Mutating a nanobody against a PIN domain-containing protein

The target is a PIN domain-containing protein from Chloroflexota.

Target sequence: MAQRSLRIFVDTSVIIAAVLSPSGGARQVFLLGEAGILHLIVGSNVLREADEVVRRKIPESLPLLAQLLTASHIETSRKPTEKESKTAQTHVLYLPDALVLAEAIATQPDWFITHDKEHFLNQRSNMQLSFAIGTPGDLILAIKANYRDS

Starting nanobody, numbered sequentially along the chain: QVQLVESGGGLVQAGGSLRLSCAASGRPIFLFNMAWFRQAPGKEREFVAAVSVDGSTNYADSVKGRFTISRDNAKNTVFLQMNSLKPEDTAVYYCAAQNPQQLTFTPETFLYWGQGTQVTVSS

Co-folded model of the target and the binder:
Amino acid sequence: MAQRSLRIFVDTSVIIAAVLSPSGGARQVFLLGEAGILHLIVGSNVLREADEVVRRKIPESLPLLAQLLTASHIETSRKPTEKESKTAQTHVLYLPDALVLAEAIATQPDWFITHDKEHFLNQRSNMQLSFAIGTPGDLILAIKANYRDS
Amino acid sequence: QVQLVESGGGLVQAGGSLRLSCAASGRPIFLFNMAWFRQAPGKEREFVAAVSVDGSTNYADSVKGRFTISRDNAKNTVFLQMNSLKPEDTAVYYCAAQNPQQLTFTPETFLYWGQGTQVTVSS
Repeated sequence: MAQRSLRIFVDTSVIIAAVLSPSGGARQVFLLGEAGILHLIVGSNVLREADEVVRRKIPESLPLLAQLLTASHIETSRKPTEKESKTAQTHVLYLPDALVLAEAIATQPDWFITHDKEHFLNQRSNMQLSFAIGTPGDLILAIKANYRDS
Repeated sequence: QVQLVESGGGLVQAGGSLRLSCAASGRPIFLFNMAWFRQAPGKEREFVAAVSVDGSTNYADSVKGRFTISRDNAKNTVFLQMNSLKPEDTAVYYCAAQNPQQLTFTPETFLYWGQGTQVTVSS
């Protein structure tokens, strides 16, 4: 069977890390998106939050944010359904993170990547979801392991 | 959604060998930790072997040194090479997949299961 590109939902923390660190794992994920190796996806809430954070904290990086999003061919997810939103709320009580998770659920990704330890990484083994949750580094290691086993 | 289909089971004499295969479809297996479980009549399903996303392997003590799990990500297939088979290895063998964030290899942490293949080891 032909394999499709991996679908990677990217949260705000990863977008911000990609802006701040040109050599970090988050930036590498965006470069893999640009190369067409990964299919990157964000939600409307993630985009709004990323824009707000960069505009408030590092406004000089707004052009770089726009460039990373455009060059990576990032897809904006559809709005989650009420059912998808309720499913997210069963896993995450903090409403802003629950909205992001609902957007991820709506996209049916292979991976959800984040740096948020409190609400996602430390809780991930307790979530009954169809996709992996990890850091950009976790994703890169999984990709490298795939090439070794091929 | 992932479909898992086991093959390669059968009847074999004690001391013999079998190779089980698990063909996956729907999603690439490199997204998951892949495992084999087995269930003998009247017993609970027990862990046999796993290969994690990073390539690391784990084995139940009862099979260590005799069984080898491997995977071929390009063929989307997982294998269990079973050597030095014993009558107590007689069971239905199941292929299963879990997300890589799972911390244990208990049946409850696995999302996708095959229908199983019978292995019977005679004396």

All structures and binding outcomes here are computed predictions, and none has been measured.

Q: In trial 1, is the nanobody with L to E at position 31 and L to P at position 111 predicted to bind less well than its parent, the best design so far?

A: Yes, far less well. In the parent, L31 of CDR1 rests against target L6 and D110, while L111 of CDR3 only grazes target L129 and S130. The variant cannot be placed on the target with confidence. Glutamate would bring a negative charge close to D110, and proline could distort CDR3, but the trial cannot separate these possibilities. Both mutations are dropped.

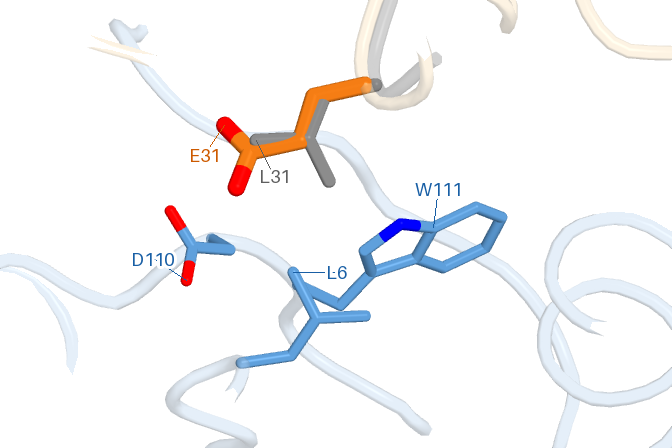
L to E at position 31, overlaid on the parent's pose near target L6, D110 and W111, with the old side chain gray, the new one orange and target residues blue. Dashes in these pictures mark polar contacts in a single prediction; the text goes by what most predictions agree on, which may be fewer bonds.

Q: In trial 2, is N to Y at position 99 likely to harm binding?

A: Yes, it is predicted to be harmful. N99, in CDR3, hydrogen bonds to the backbone of target L129 and F131 and lies against F131. With tyrosine, no reliable pose emerges. The large, rigid ring may not fit so close to the target's main chain. N99 stays.

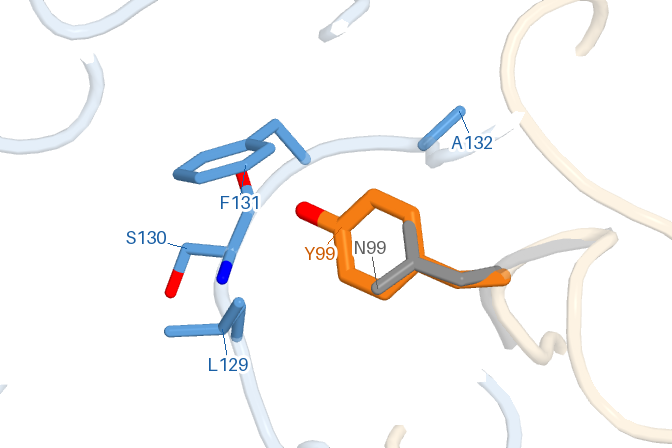
N to Y at position 99, with target L129, S130, F131 and A132.

Q: In trial 3, how does Q to D at position 102 affect complex formation?

A: Complex formation is predicted to be strongly disfavoured. Q102, in CDR3, only brushes target S125 and M127, yet the aspartate variant has no dependable pose. Such light contacts do not explain so large a loss, though the added charge or a change in loop shape might. Q102 stays.

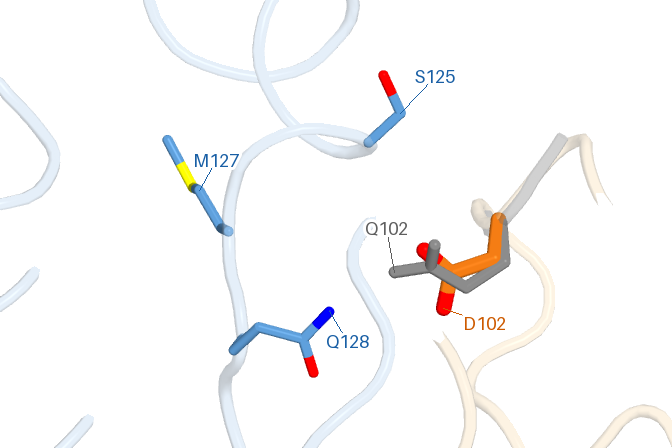
Q to D at position 102, with target S125, M127 and Q128.

Q: In trial 4, does L to Y at position 31 make the nanobody bind less well than the parent?

A: No, it is predicted to bind better. Leucine lies against target L6 and D110. Tyrosine keeps the L6 contact, reaches the target's strand residues W111 and A132, and hydrogen bonds to D110. An aromatic ring with a polar tip seems well suited to this hydrophobic patch with its acidic edge. Elsewhere, binder F30 gains contact with target A142 and I143, and binder L111 settles against target S130, while framework N73 loses its hydrogen bond to target N146. This variant becomes the parent.

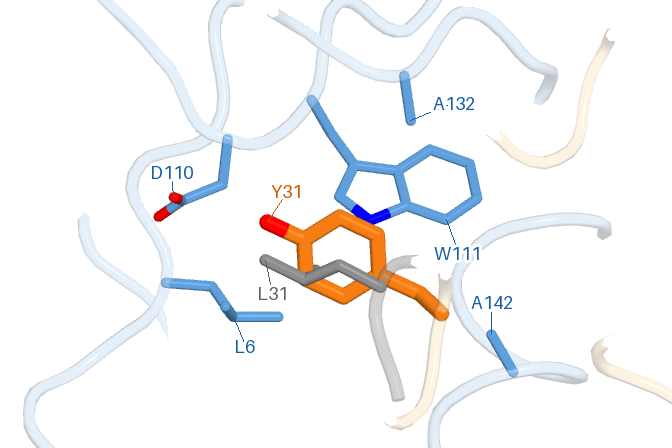
L to Y at position 31, with target L6, D110, W111, A132 and A142.

Q: In trial 5, is I to L at position 29 likely to be harmful to binding?

A: No, it is likely neutral. Neither side chain at this CDR1 position makes lasting contact with the target, and the two are alike in size and hydrophobicity. The parent keeps I29.

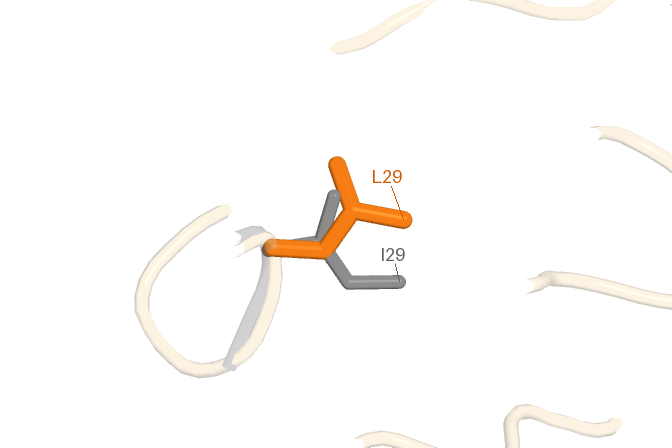
I to L at position 29, with no target residue near enough to be drawn.

Q: In trial 6, what does Y to F at position 31 do to complex formation?

A: Complex formation is predicted to be strongly disfavoured. Y31 sits against target L6, W111 and A132 and hydrogen bonds to D110. Phenylalanine lacks only the hydroxyl, yet the model no longer settles on a pose. This suggests that a ring here needs its polar tip, perhaps to suit the polar surroundings of D110. Y31 stays.

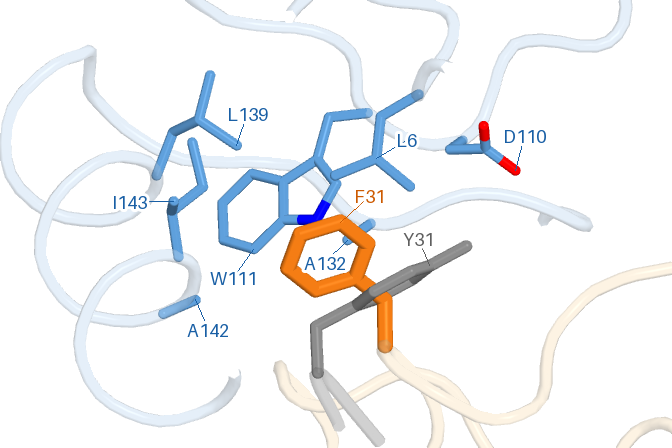
Y to F at position 31, with target residues including L6, D110, W111 and A132.

Q: In trial 7, does the variant with V to L at position 53 bind less well than the parent?

A: No, it is predicted to bind better. Both side chains at this CDR2 position touch A142, in a target helix. Leucine may sit more comfortably against that small nonpolar residue, but the contacts show no clear reason for the gain. Binder Y31 even loses its hydrogen bond to target D110, so that bond alone probably does not account for tyrosine's advantage over phenylalanine. L53 is carried forward.

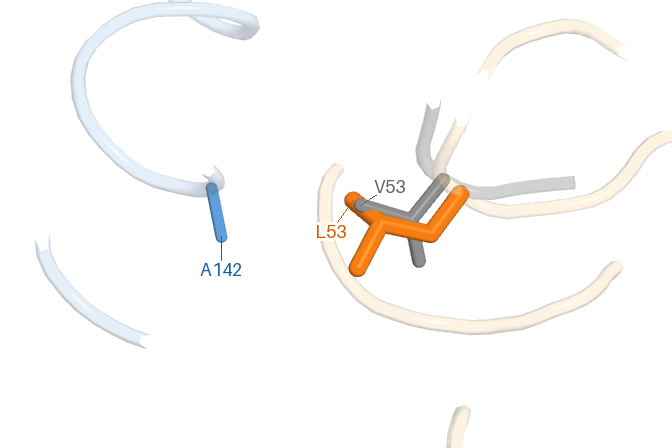
V to L at position 53, with target A142.

Q: In trial 8, is L to D at position 53 likely to harm binding?

A: Yes, it is predicted to be very harmful. L53 leans on target A142, whereas the aspartate variant finds no convincing placement. Alanine's methyl group offers a carboxylate nothing in return for the water it would shed, so a negative charge is probably costly here. L53 stays.

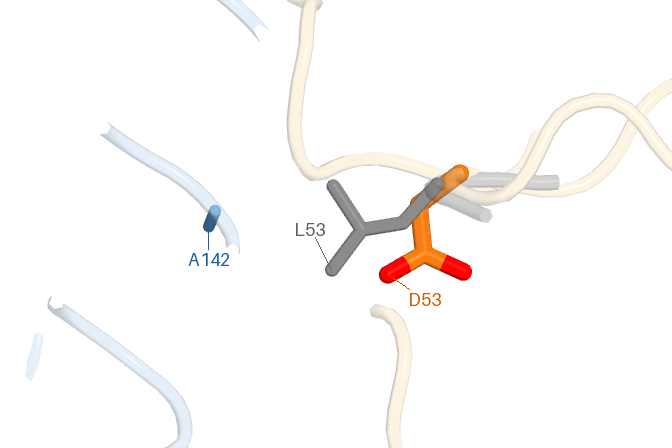
L to D at position 53, with target A142.

Q: In trial 9, how does I to L at position 29 affect complex formation, now that the parent carries L53?

A: It is predicted to leave complex formation about the same. As before, neither residue holds a steady contact with the target, and I29 is kept.

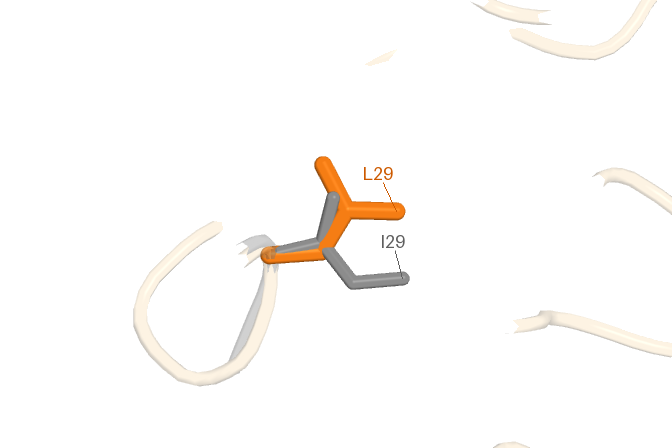
I to L at position 29, again with no target residue close enough to show.

Q: In trial 10, does N to G at position 99 make the nanobody bind less well than the parent?

A: Yes, it is predicted to bind far less well. In this parent, N99 hydrogen bonds to the backbone of target L129, S130 and A132 and lies against F131 and A132. Glycine keeps none of this. Binder Y31, A74 and P100 also lose contact with target A132, S150 and W111, respectively. Binder R27 gains hydrogen bonds to the backbone of target P109 and S130, and binder P28 meets target L6, without making up the loss. Position 99 appears to need a side chain to fill the space, and glycine may also loosen CDR3. N99 stays.

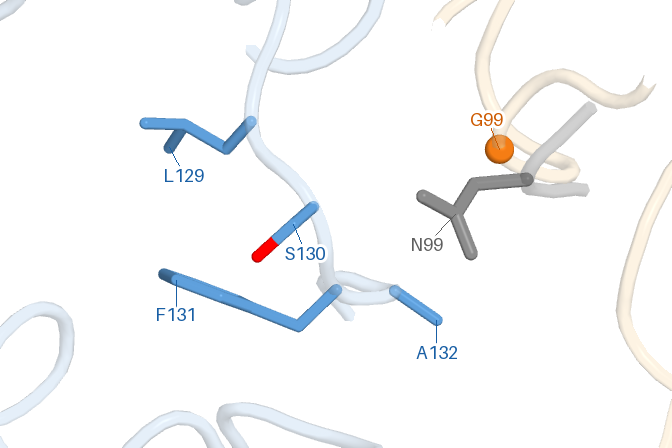
N to G at position 99, with target L129, S130, F131 and A132.

Q: In trial 11, is R to H at position 27 likely to be harmful to binding?

A: No, it is likely neutral. R27, in CDR1, forms a salt bridge with target D110 but sits near the positive charge of target R4. Histidine hydrogen bonds to both and rests against D110. Giving up the salt bridge may be balanced by the new bonds and by relief from repulsion. With no clear gain, the parent keeps R27.

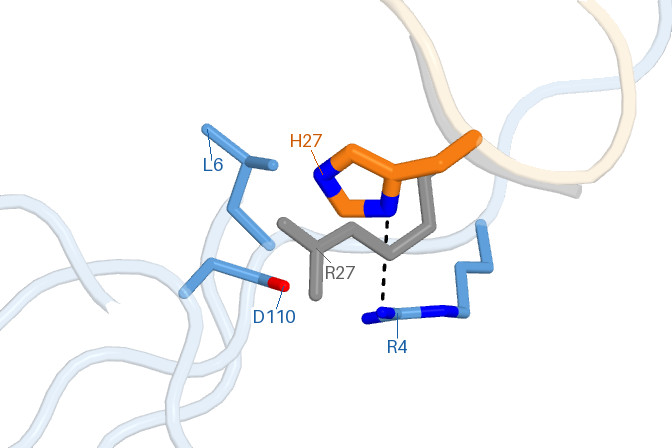
R to H at position 27, with target R4, L6 and D110.

Q: In trial 12, what do L to G at position 53 and N to L at position 99 together do to complex formation?

A: Complex formation is predicted to be favoured. G53 gives up the contact with target A142 and only skims A145 and D149. L99 trades asparagine's hydrogen bonds to the target backbone for packing against S130, F131 and A132. Leucine is close to asparagine in size, so it may fill a space that glycine leaves empty and tyrosine crowds.

Elsewhere, binder R27 hydrogen bonds to the backbone of target S130, and binder P28 gains contact with target R4 and L6. Binder F30 and P100 lose contact with target A142 and W111, respectively, and binder Q101 loses a hydrogen bond to the backbone of target I133. Neither mutation is tested alone, so the credit belongs to the pair, and both are carried forward.

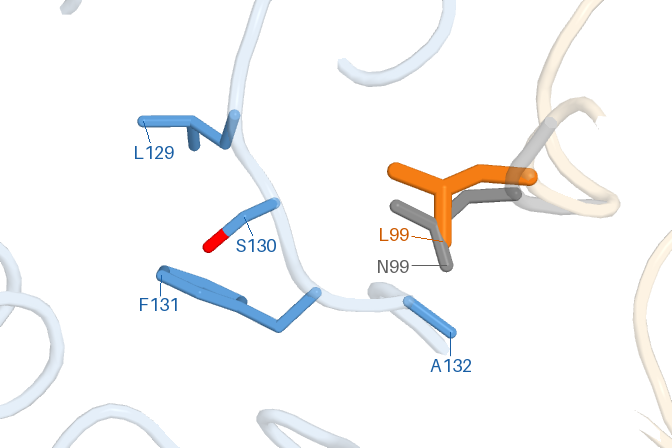
N to L at position 99, with target L129, S130, F131 and A132.

Q: In trial 13, does the variant with R to N at position 27 and P to V at position 100 bind less well than the parent?

A: Yes, it is predicted to bind far less well. In the parent, R27 pairs with target D110 and hydrogen bonds to the backbone of S130, while P100 of CDR3 rests on target A132. The variant's pose is uncertain. Asparagine is short and uncharged, and valine lacks proline's hold on the backbone, so either could be responsible. Neither is kept.

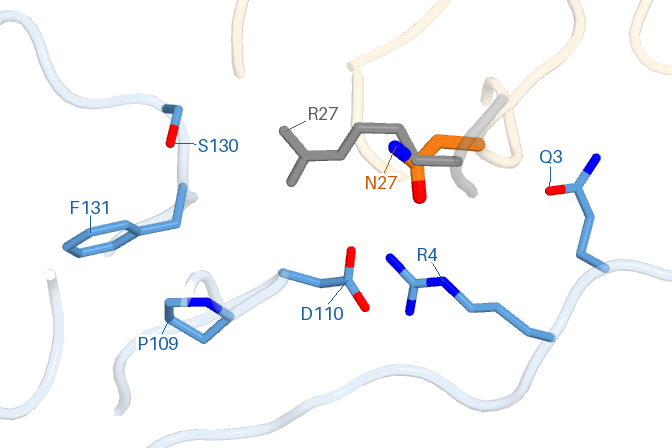
R to N at position 27, overlaid on the parent's pose near target R4, P109, D110 and S130.

Q: In trial 14, are R to Y at position 27 and Q to M at position 101 likely to harm binding?

A: Yes, together they are predicted to be very harmful. Q101, in CDR3, lies against target R124 and A132 and hydrogen bonds to the backbone of F131. Methionine has similar reach but no side-chain amide, and tyrosine cannot form R27's salt bridge with target D110. No trustworthy pose remains to tell these effects apart, and both mutations are dropped.

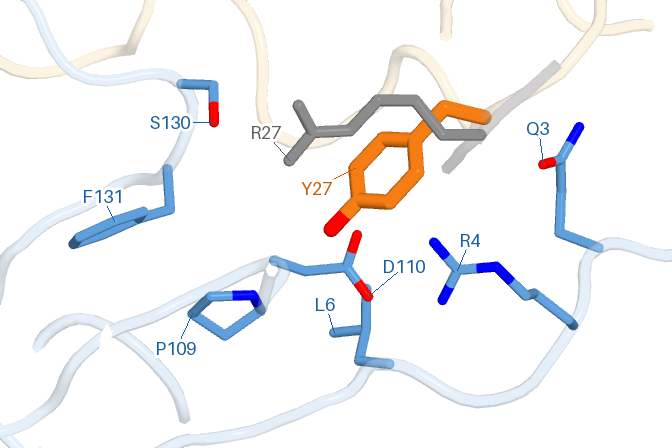
R to Y at position 27, overlaid on the parent's pose near target R4, L6, D110 and S130.

Q: In trial 15, how does P to L at position 100 affect complex formation?

A: Complex formation is predicted to be strongly disfavoured. P100 sits against target A132, and with leucine the model cannot place the nanobody reliably. Both residues are nonpolar, so proline's compact shape or its restraint of CDR3 probably matters. The same could apply to valine in trial 13, though this does not establish it. P100 stays.

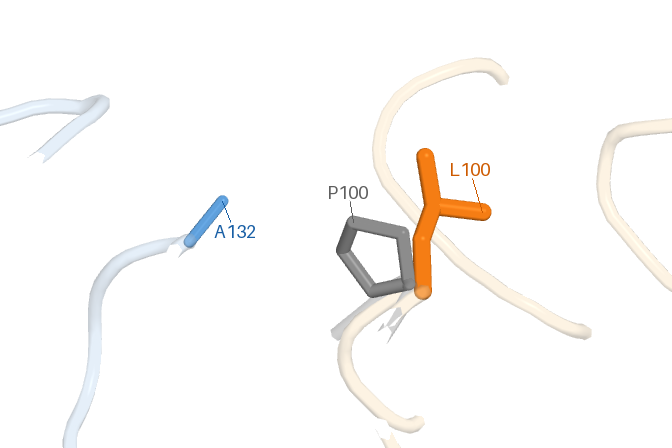
P to L at position 100, with target A132.

Q: In trial 16, does the variant with R to W at position 27 and L to G at position 103 bind less well than the parent?

A: Yes, it is predicted to bind far less well. Tryptophan puts a bulky, uncharged ring in place of the arginine that pairs with target D110, and glycine removes the CDR3 side chain that rests on target S125. The variant has no well-defined pose, and the loss cannot be assigned to either mutation. The parent stands.

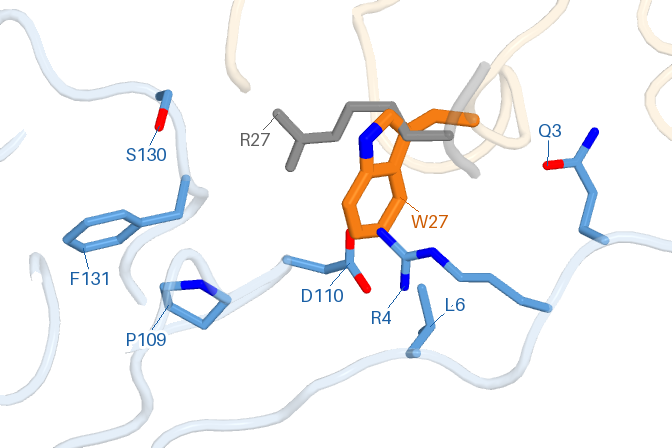
R to W at position 27, overlaid on the parent's pose near target R4, L6, D110 and S130.

The best design overall comes from trial 12 and differs from the start by Y31, G53 and L99. It has a confidently modelled interface and is predicted to bind far better than the starting nanobody.

Final sequence: QVQLVESGGGLVQAGGSLRLSCAASGRPIFYFNMAWFRQAPGKEREFVAAVSGDGSTNYADSVKGRFTISRDNAKNTVFLQMNSLKPEDTAVYYCAAQLPQQLTFTPETFLYWGQGTQVTVSS

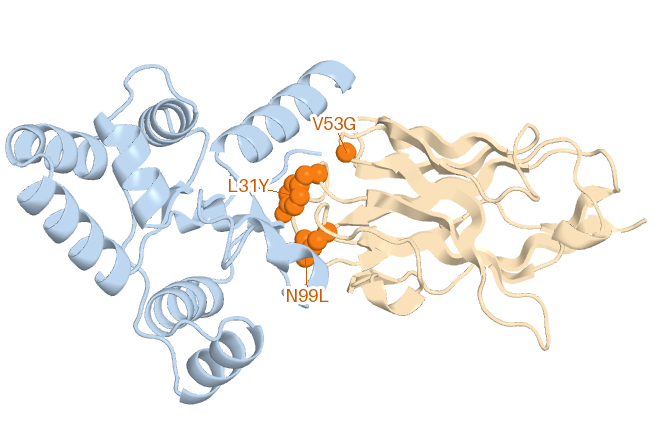
The whole final complex, with the target pale blue, the binder pale orange and the side chains that differ from the start as orange spheres.

The predictions favour a binder that covers the target patch of L6, W111 and A132 and the adjoining backbone at S130 and F131. In CDR1, they favour tyrosine at position 31, with its ring on that patch and, in the final model, a hydrogen bond to the backbone of target D110. Position 27 suits a hydrogen-bond donor for D110, either arginine or, about equally where tested, histidine. Binder P28 and F30 add packing on target L6, and framework N73 hydrogen bonds to target N146.

In CDR3, the predictions favour a medium-sized side chain at position 99 and proline at 100, with Q101 against target R124 and F131 and L103 against target S125, though these last two are never mutated alone. Position 53 accepts leucine, or glycine when paired with L99, and position 29 is indifferent between isoleucine and leucine. The predictions argue against aspartate at 53 or 102, phenylalanine at 31, glycine or tyrosine at 99, and leucine at 100.